# Mutations in a minibinder against the CheY-P phosphatase CheC

Target, CheC from Jeotgalibaca (possibly a single domain): MSNNFSESEIDLLKEMINVGGGNVATSISEIFGKRVHMNVPFINQFTYEQVFQTVMPAEKFVKAVQIQVVGDLEGQFLFILDESGISRLDQAYKEILKKDKKLANSAVTELANILVNQFLNAIIQLFDLSAQSLVPILAEDMFGSLLSSAYLEEFQYDDLVWIFKNEFWIEEQKWESALYFVPHSGNLEKLITEINF

Starting binder, 91 residues: GPTPEQMKQKLLRVLAQEIAEAQGHAQKAKALKAAGEDASQLQDALEISLPNIVEGAEYLIQRFADRGYITEEQAKEILADFVKKLAEKTQ

This is the structural model for those sequences.
Amino acid sequence: MSNNFSESEIDLLKEMINVGGGNVATSISEIFGKRVHMNVPFINQFTYEQVFQTVMPAEKFVKAVQIQVVGDLEGQFLFILDESGISRLDQAYKEILKKDKKLANSAVTELANILVNQFLNAIIQLFDLSAQSLVPILAEDMFGSLLSSAYLEEFQYDDLVWIFKNEFWIEEQKWESALYFVPHSGNLEKLITEINF
Amino acid sequence: GPTPEQMKQKLLRVLAQEIAEAQGHAQKAKALKAAGEDASQLQDALEISLPNIVEGAEYLIQRFADRGYITEEQAKEILADFVKKLAEKTQ
């Protein structure tokens, strides 16, 4: 209970993320060559079990981008598009995909970098941290396999997963993306104790 | 915890970063044009985003004022300066 960010801290974090929304929309528009509008992100924290019950079933096949975070904040992000989002990326790059599927995967990793850095920079600046993201790794698997691997890699057993959901519109088409942050064991508890507002 | 002045400096740093990012987009559009490439999509995207950037900055500044880190007078000055600098850096 005392190891979670307060509602007031989450509210301020949302506004710090939101101020970046216009620049993020511009960057996403550059990827797709189309107009983009973003909504204020949904931010929540769930237990491992709650994620599968509330957010996404463990057996769902997904394309994910894993991004490690090092420094004062430690852990990893999983950026996830479901099958619908993957299909829309394929359609958006249909000419390129006919020639080179690697270019479509580059677009997914670029989108992931933009969204991860939006949230990471807001956290870093609000809490005065020193941290950075590392090179993205693309993976395709069942969601449960990806999330459990992230927990094992971070030696995580009992902390909450941060979930950042973005709704954005590429012209008239709505897109949803989800970022899952799995903190390294003990890291988030230490930071909350040190940064108490 | 952080002092009001420390929080004010965080706000100013975040706002400056948003201006720098928007400026980066504007500079990229100019570079495309100089290379004889089509810059119109990036220019249109930036023009659509600028009002949203101003609105986001207004909400964030007001949240800092509501929490007592800056005065309402300071909030108005910071917003006015942000709008002016954003316009200057993205022309």

The site is a mostly helical surface of CheC. Target Leu12, Met16 and Val19 form a hydrophobic strip bordered by Ser8 and the acidic Asp11 and Glu15. The target surface continues past Gly22, Asn23, Thr26 and Glu30 to a loop bearing Arg35, with Gln125 and Leu126 to one side. The binder covers it with two helices: helix 1 runs from target Leu126 toward Glu30, and helix 2 returns from the loop along the hydrophobic strip.

None of these binders has been made or assayed, so all structures and effects on binding are predictions.

## A57S

Binder Ala57, on helix 2, only grazes target Val19. With serine in its place, predicted binding is weaker. Ser57 makes the same marginal contact, and binder Arg63 loses its salt bridge to target Asp11. A hydroxyl probably suits this nonpolar spot less well than a methyl group does.

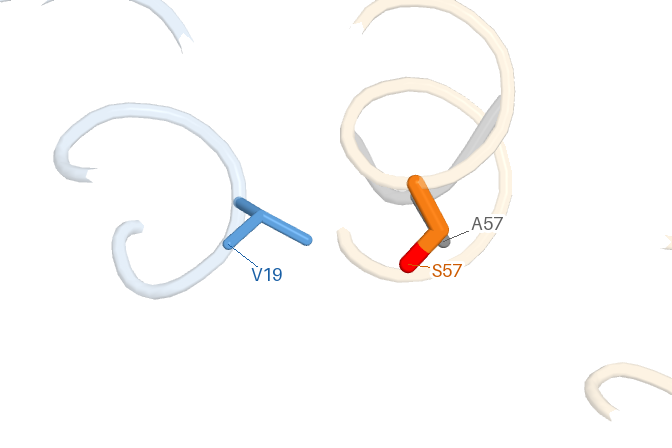
A57S beside target Val19, with the old side chain in gray, the new one in orange and the target in blue. Dashes in these pictures mark polar contacts in a single prediction; the text follows the consensus of the predictions, so the two can differ.

## H25M

His25 on binder helix 1 lies against target Thr26 and Ser27, hydrogen bonding to Ser27 and the Asn23 backbone. Predicted affinity falls sharply when it becomes methionine. The variant has no reliable modelled pose, so the cause is uncertain, but a flexible chain may be a poor substitute for a flat ring.

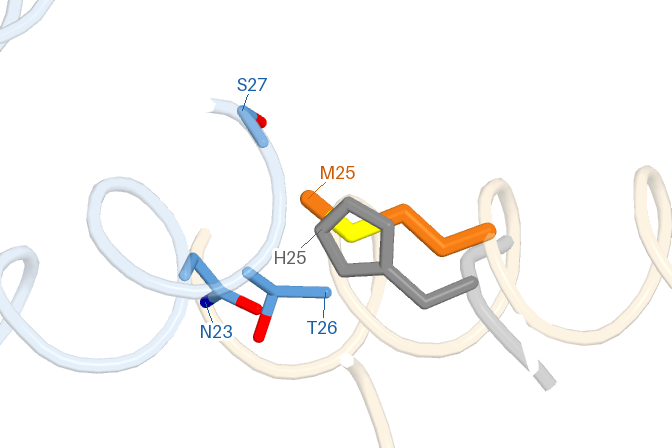
H25M with target Asn23, Thr26 and Ser27.

## G56W

This mutation puts tryptophan at binder Gly56, which sits on helix 2 just within reach of target Asn18 and Val19. It is computed to be strongly unfavorable. Trp56 packs against both residues and target Val40, while binder Ser49 loses its hydrogen bond to the target Gly22 backbone. Despite the added contacts, the bulky ring may push helix 2 out of position.

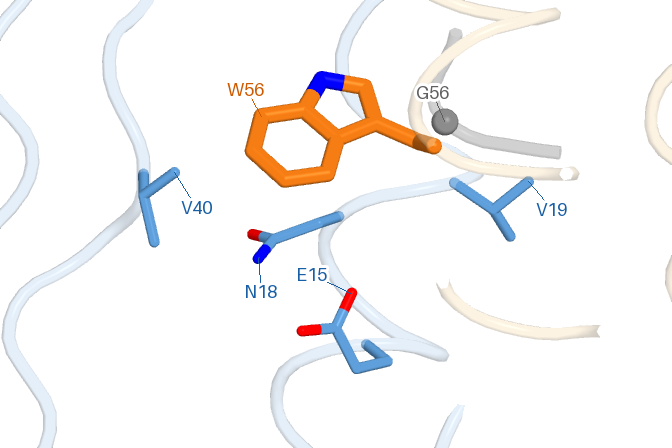
G56W among target Glu15, Asn18, Val19 and Val40.

## A57I

Binder Ala57, at the edge of target Val19, now becomes isoleucine. The variant underperforms badly in silico, and its placement on the target is uncertain. Since serine is also unfavorable, the position seems to need a side chain that is both small and nonpolar.

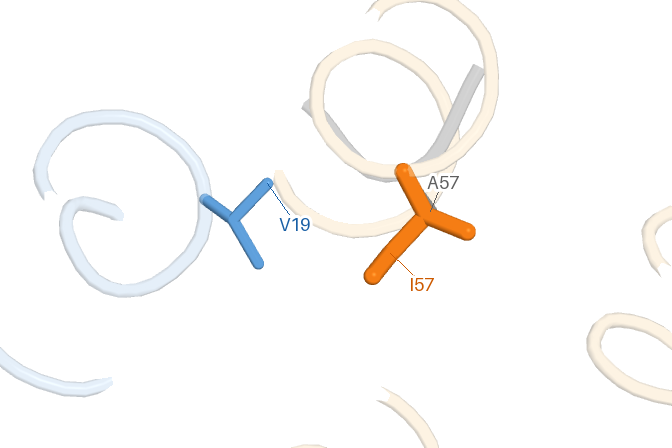
A57I next to target Val19.

## R13Q

Glutamine replaces Arg13 of binder helix 1, which brushes target Gln125 and Asp128. Predicted binding is essentially unchanged. Gln13 keeps a faint contact with target Gln125, suggesting that the charge contributes little in this design.

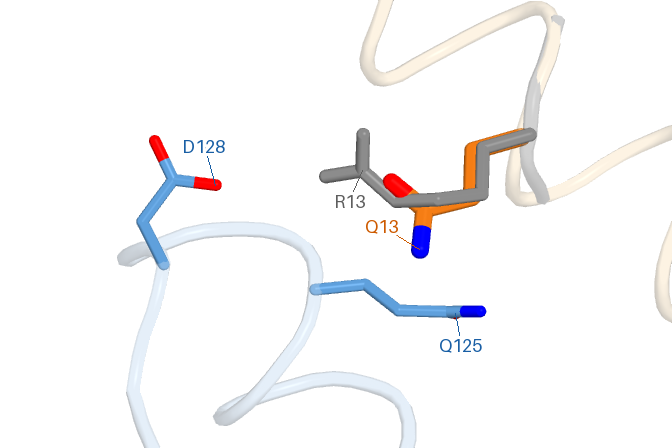
R13Q near target Gln125 and Asp128.

## E21D

Binder Glu21, resting against target Asn23 from helix 1, is shortened to aspartate. Predicted affinity holds steady. Asp21 still reaches Asn23, and new packing of binder Val14 on target Met16 and binder His25 on target Asn23 brings no evident benefit. The starting sequence remains the best design so far.

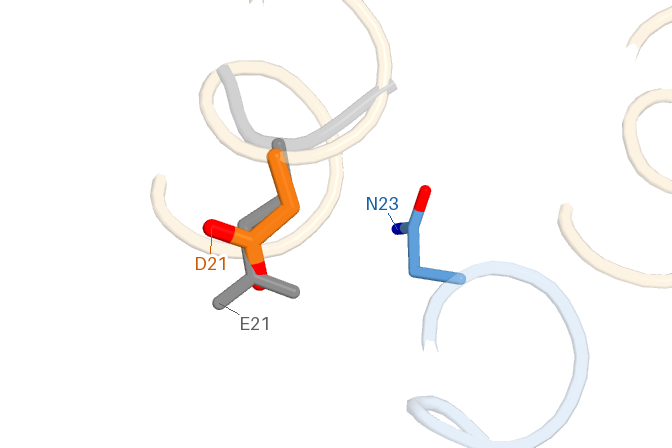
E21D alongside target Asn23.

## R63N

Arg63 on binder helix 2 forms a salt bridge with target Asp11 and leans on Glu15. Changing it to asparagine is predicted to improve binding. Asn63 hydrogen bonds to Asp11 and keeps the Glu15 contact. A short, neutral side chain may be easier to hold in place, or may relieve repulsion from binder Arg67 one turn away. R63N is carried forward.

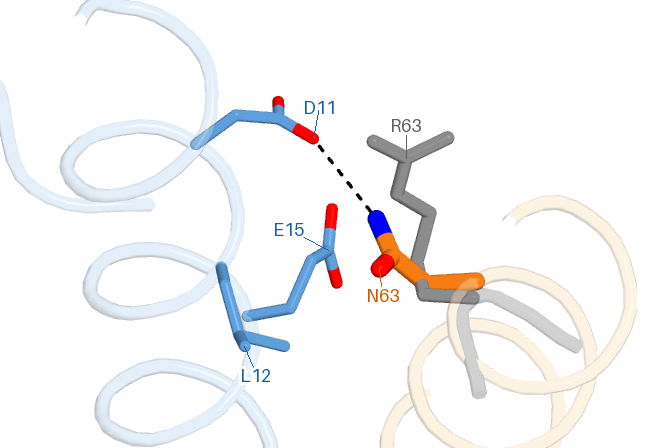
R63N with target Asp11, Leu12 and Glu15.

## Q41L

In the best design so far, binder Gln41 on helix 2 hydrogen bonds to target Ser29 and touches Gly33. Leucine here performs about equally in silico and is not kept. It gives up the hydrogen bond and packs against target Gly33 and Lys34, apparently an even trade.

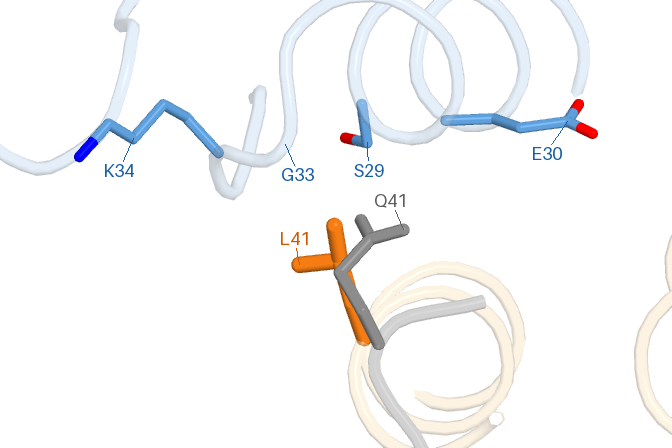
Q41L near target Ser29, Glu30, Gly33 and Lys34.

## K10M

Methionine replaces Lys10 of binder helix 1, which hydrogen bonds to the target Leu126 backbone and pairs with Asp128. The computed effect is neutral, and lysine stays. Met10 lies against target Met16, Gln125 and Leu126, so nonpolar packing probably makes up for the lost polar bonds.

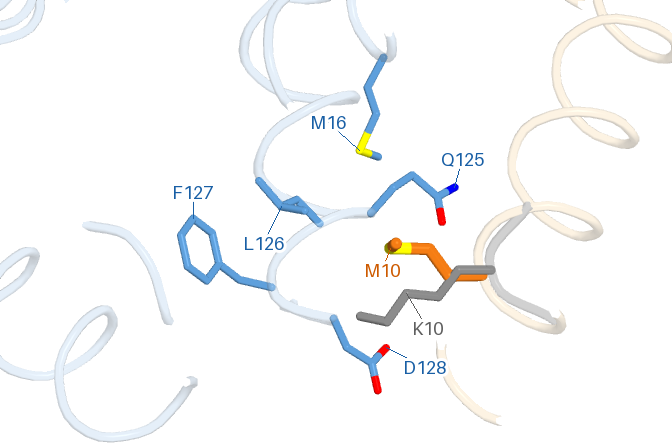
K10M among target Met16, Gln125, Leu126, Phe127 and Asp128.

## P2L

Pro2, in the binder's N-terminal loop, contacts target Phe197. A change to leucine leaves predicted affinity about where it was and is not adopted. Leu2 only skims target Asn196, which suggests that this peripheral contact matters little.

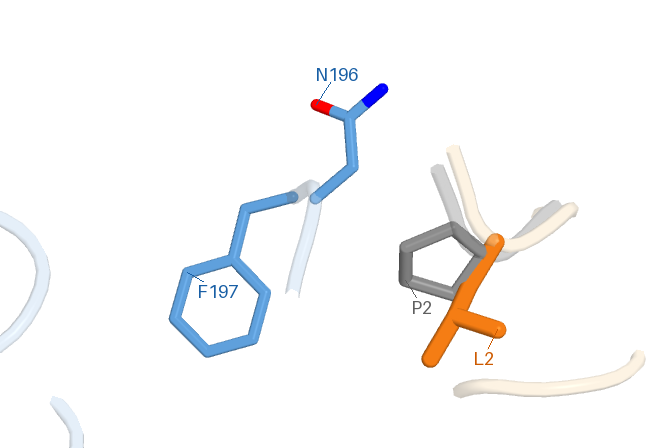
P2L beside target Asn196 and Phe197.

## H25F and R67Q

Binder His25, packed against target Thr26 and Ser27, becomes phenylalanine. Glutamine also replaces Arg67 on binder helix 2, which hydrogen bonds to target Ser8, forms a salt bridge with Asp11 and touches Leu12. Together they make no clear difference to predicted binding, and neither is kept.

Phe25 spreads over target Asn23, Thr26, Ser27 and Glu30, while Gln67 holds only the target Ser8 backbone. Binder Ser49 and Asn63 lose their hydrogen bonds to target Gly22 and Asp11, respectively. A ring at position 25 seems better tolerated than methionine, although one mutation could be masking the other.

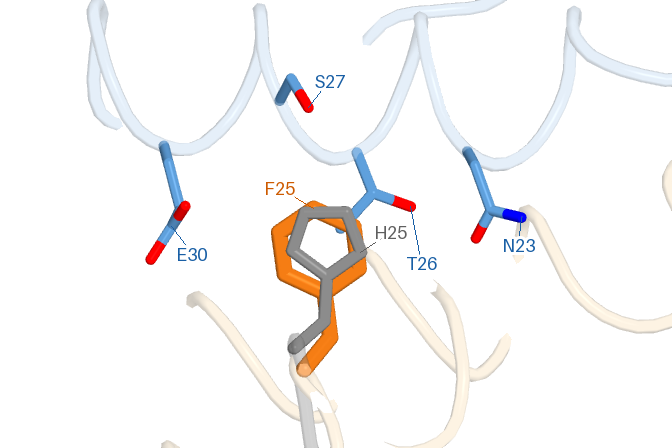
H25F with target Asn23, Thr26, Ser27 and Glu30.

## R67A

Binder Arg67, with its links to target Ser8, Asp11 and Leu12, is cut back to alanine. Predicted affinity falls. Ala67 has no lasting contact with the target, and binder Asn63 no longer bonds to Asp11. The long arginine probably anchors this end of helix 2.

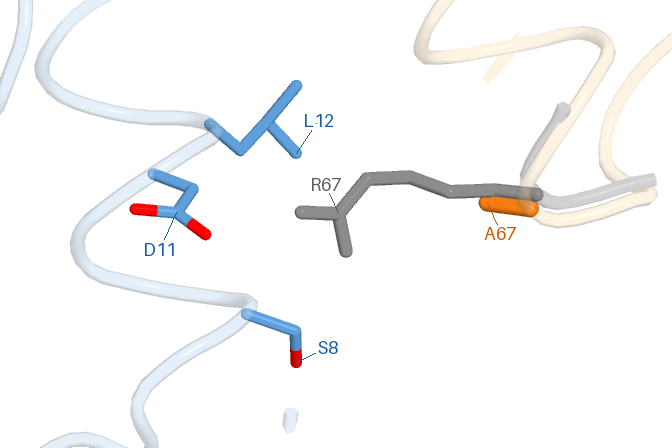
R67A near target Ser8, Asp11 and Leu12.

## L60I and R67N

Isoleucine replaces Leu60 of binder helix 2, which sits on target Glu15, Met16 and Val19, and asparagine replaces binder Arg67 beside target Ser8, Asp11 and Leu12. The pair is predicted to impair binding. Ile60 keeps the same partners, but Asn67 makes no stable contact and binder Asn63 loses its bond to target Asp11. The resemblance to R67A points to position 67, though a cost from isoleucine cannot be excluded.

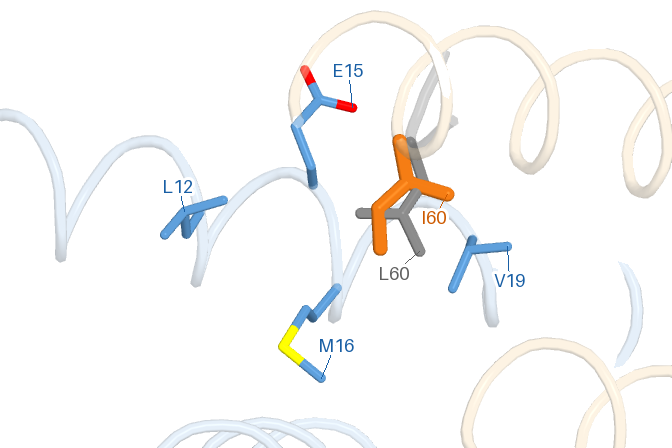
L60I against target Leu12, Glu15, Met16 and Val19.

## Y59R

Tyr59 on binder helix 2 makes only glancing contact with target Glu15 and Asn18. With arginine there, predicted binding is stronger. Arg59 lies along Glu15 and forms a salt bridge with it, so the gain likely comes from giving this acid a complementary charge. Y59R joins R63N in the best design so far.

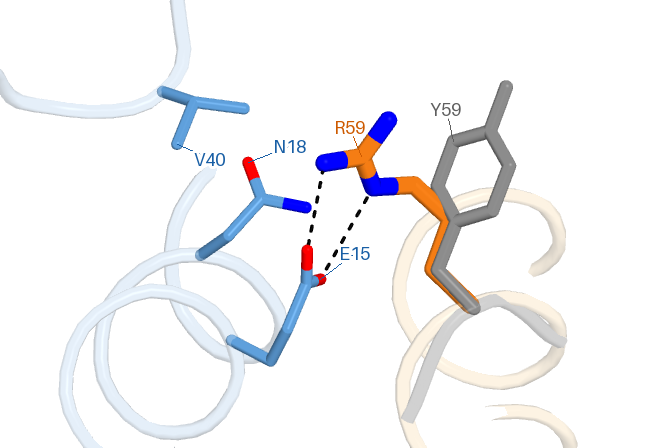
Y59R with target Glu15, Asn18 and Val40.

## L60M and N63R

Binder Leu60, over target Glu15, Met16 and Val19, becomes methionine, while binder Asn63, bonded to target Asp11 and touching Glu15, reverts to arginine. Predicted affinity drops steeply. Met60 retains Met16 and Val19 but loses Glu15, and Arg63 forms salt bridges with both target acids. Poorer packing at position 60 or crowding of binder arginines 59, 63 and 67 could be responsible; this variant does not separate the two.

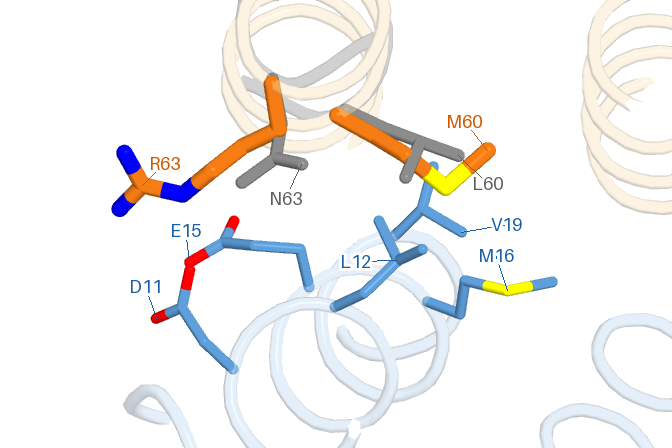
L60M and N63R with target Asp11, Leu12, Glu15, Met16 and Val19.

## S49Q

Ser49 on binder helix 2 sits against target Gly22 and hydrogen bonds to its backbone and to Thr26. Glutamine is computed to be about as favorable, and serine is retained. Gln49 packs against target Gly22, Ala25 and Thr26 and bonds to the Val36 backbone, which plausibly offsets the lost hydrogen bonds.

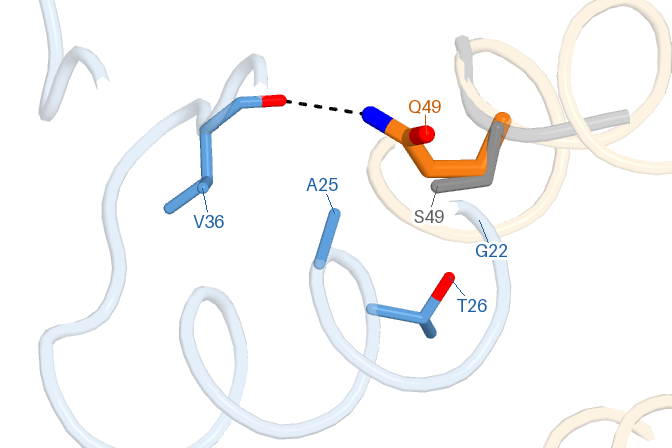
S49Q among target Gly22, Ala25, Thr26 and Val36.

## I53E

Glutamate replaces Ile53 of binder helix 2, which covers target Gly22. The variant underperforms in silico. Glu53 keeps that contact and adds hydrogen bonds to target Asn23. Binder Ala45 now meets target Thr26, while binder Ser49 loses its bond to Gly22. Partly burying a charge probably costs more than the new bonds return.

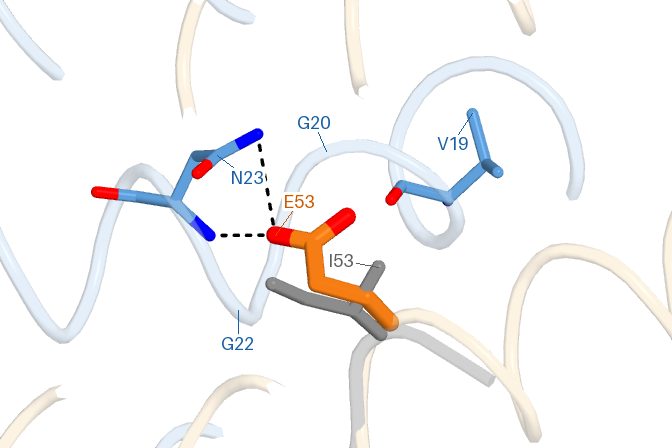
I53E beside target Val19, Gly20, Gly22 and Asn23.

## I48F and N63L

On binder helix 2, Ile48 rests on target Arg35 and becomes phenylalanine, while Asn63, which bonds to target Asp11 and touches Glu15, becomes leucine. Predicted affinity rises, and both mutations are kept.

Phe48 stays against Arg35, which gains a salt bridge from binder Asp44. Leu63 packs against target Leu12 and Glu15, and binder Arg67 shifts its packing from target Leu12 to Ser8. An aromatic ring beside arginine and fuller coverage of the hydrophobic strip could each help, but neither can be credited alone.

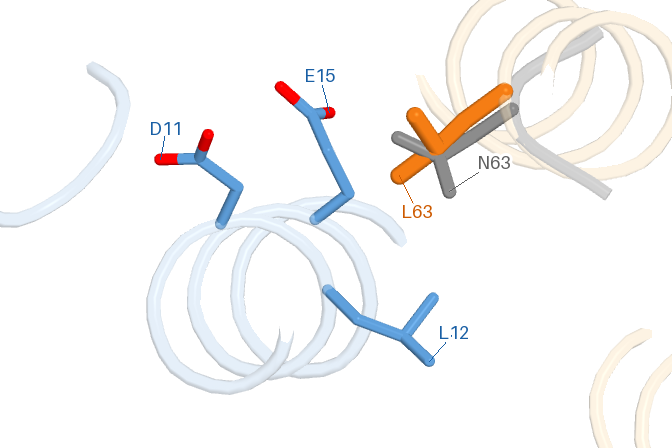
N63L with target Asp11, Leu12 and Glu15.

## The final design: I48F, Y59R and R63L

The best design overall differs from the start by I48F, Y59R and R63L. Its predicted binding is far stronger, and its interface is modelled with confidence.

Final sequence: GPTPEQMKQKLLRVLAQEIAEAQGHAQKAKALKAAGEDASQLQDALEFSLPNIVEGAERLIQLFADRGYITEEQAKEILADFVKKLAEKTQ

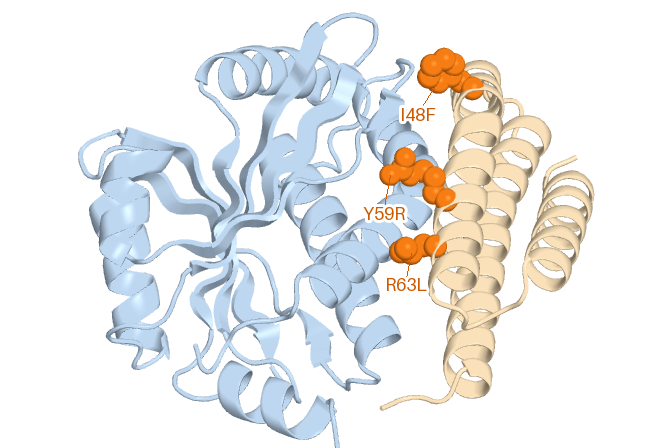
The whole final complex, with the target in pale blue, the binder in pale orange and the side chains that differ from the start as orange spheres.

## What the predictions favor against CheC

The predictions favor a nonpolar face on binder helix 2, with Ile53 over target Gly22 and Leu60, Leu63 and Phe64 along the target's Leu12, Met16 and Val19. Beside them, binder Gly56 and Ala57 fare better than the larger or more polar replacements tried.

Around this core, the favored design matches the target's polar groups. Binder Arg59 pairs with target Glu15, binder Arg67 holds target Ser8, and binder Asp44 and Phe48 meet target Arg35. On helix 1, position 25 appears to want a ring against target Thr26 and Ser27. Binder Glu18 and Lys28 engage target Asn23 and Glu30, respectively, although they, like Phe64 and Asp44, are never varied. Binder positions 2, 10, 13, 21, 41 and 49 each tolerate the one substitution tried.

The predictions argue against bulk at binder positions 56 and 57, a hydroxyl at 57, an acid at 53, methionine at 25, a side chain at 67 too short to reach the target, and the combination of Met60 with Arg63. Extra hydrogen bonds or salt bridges do not by themselves mean stronger predicted binding; the side chain's size and polarity must also suit its surroundings.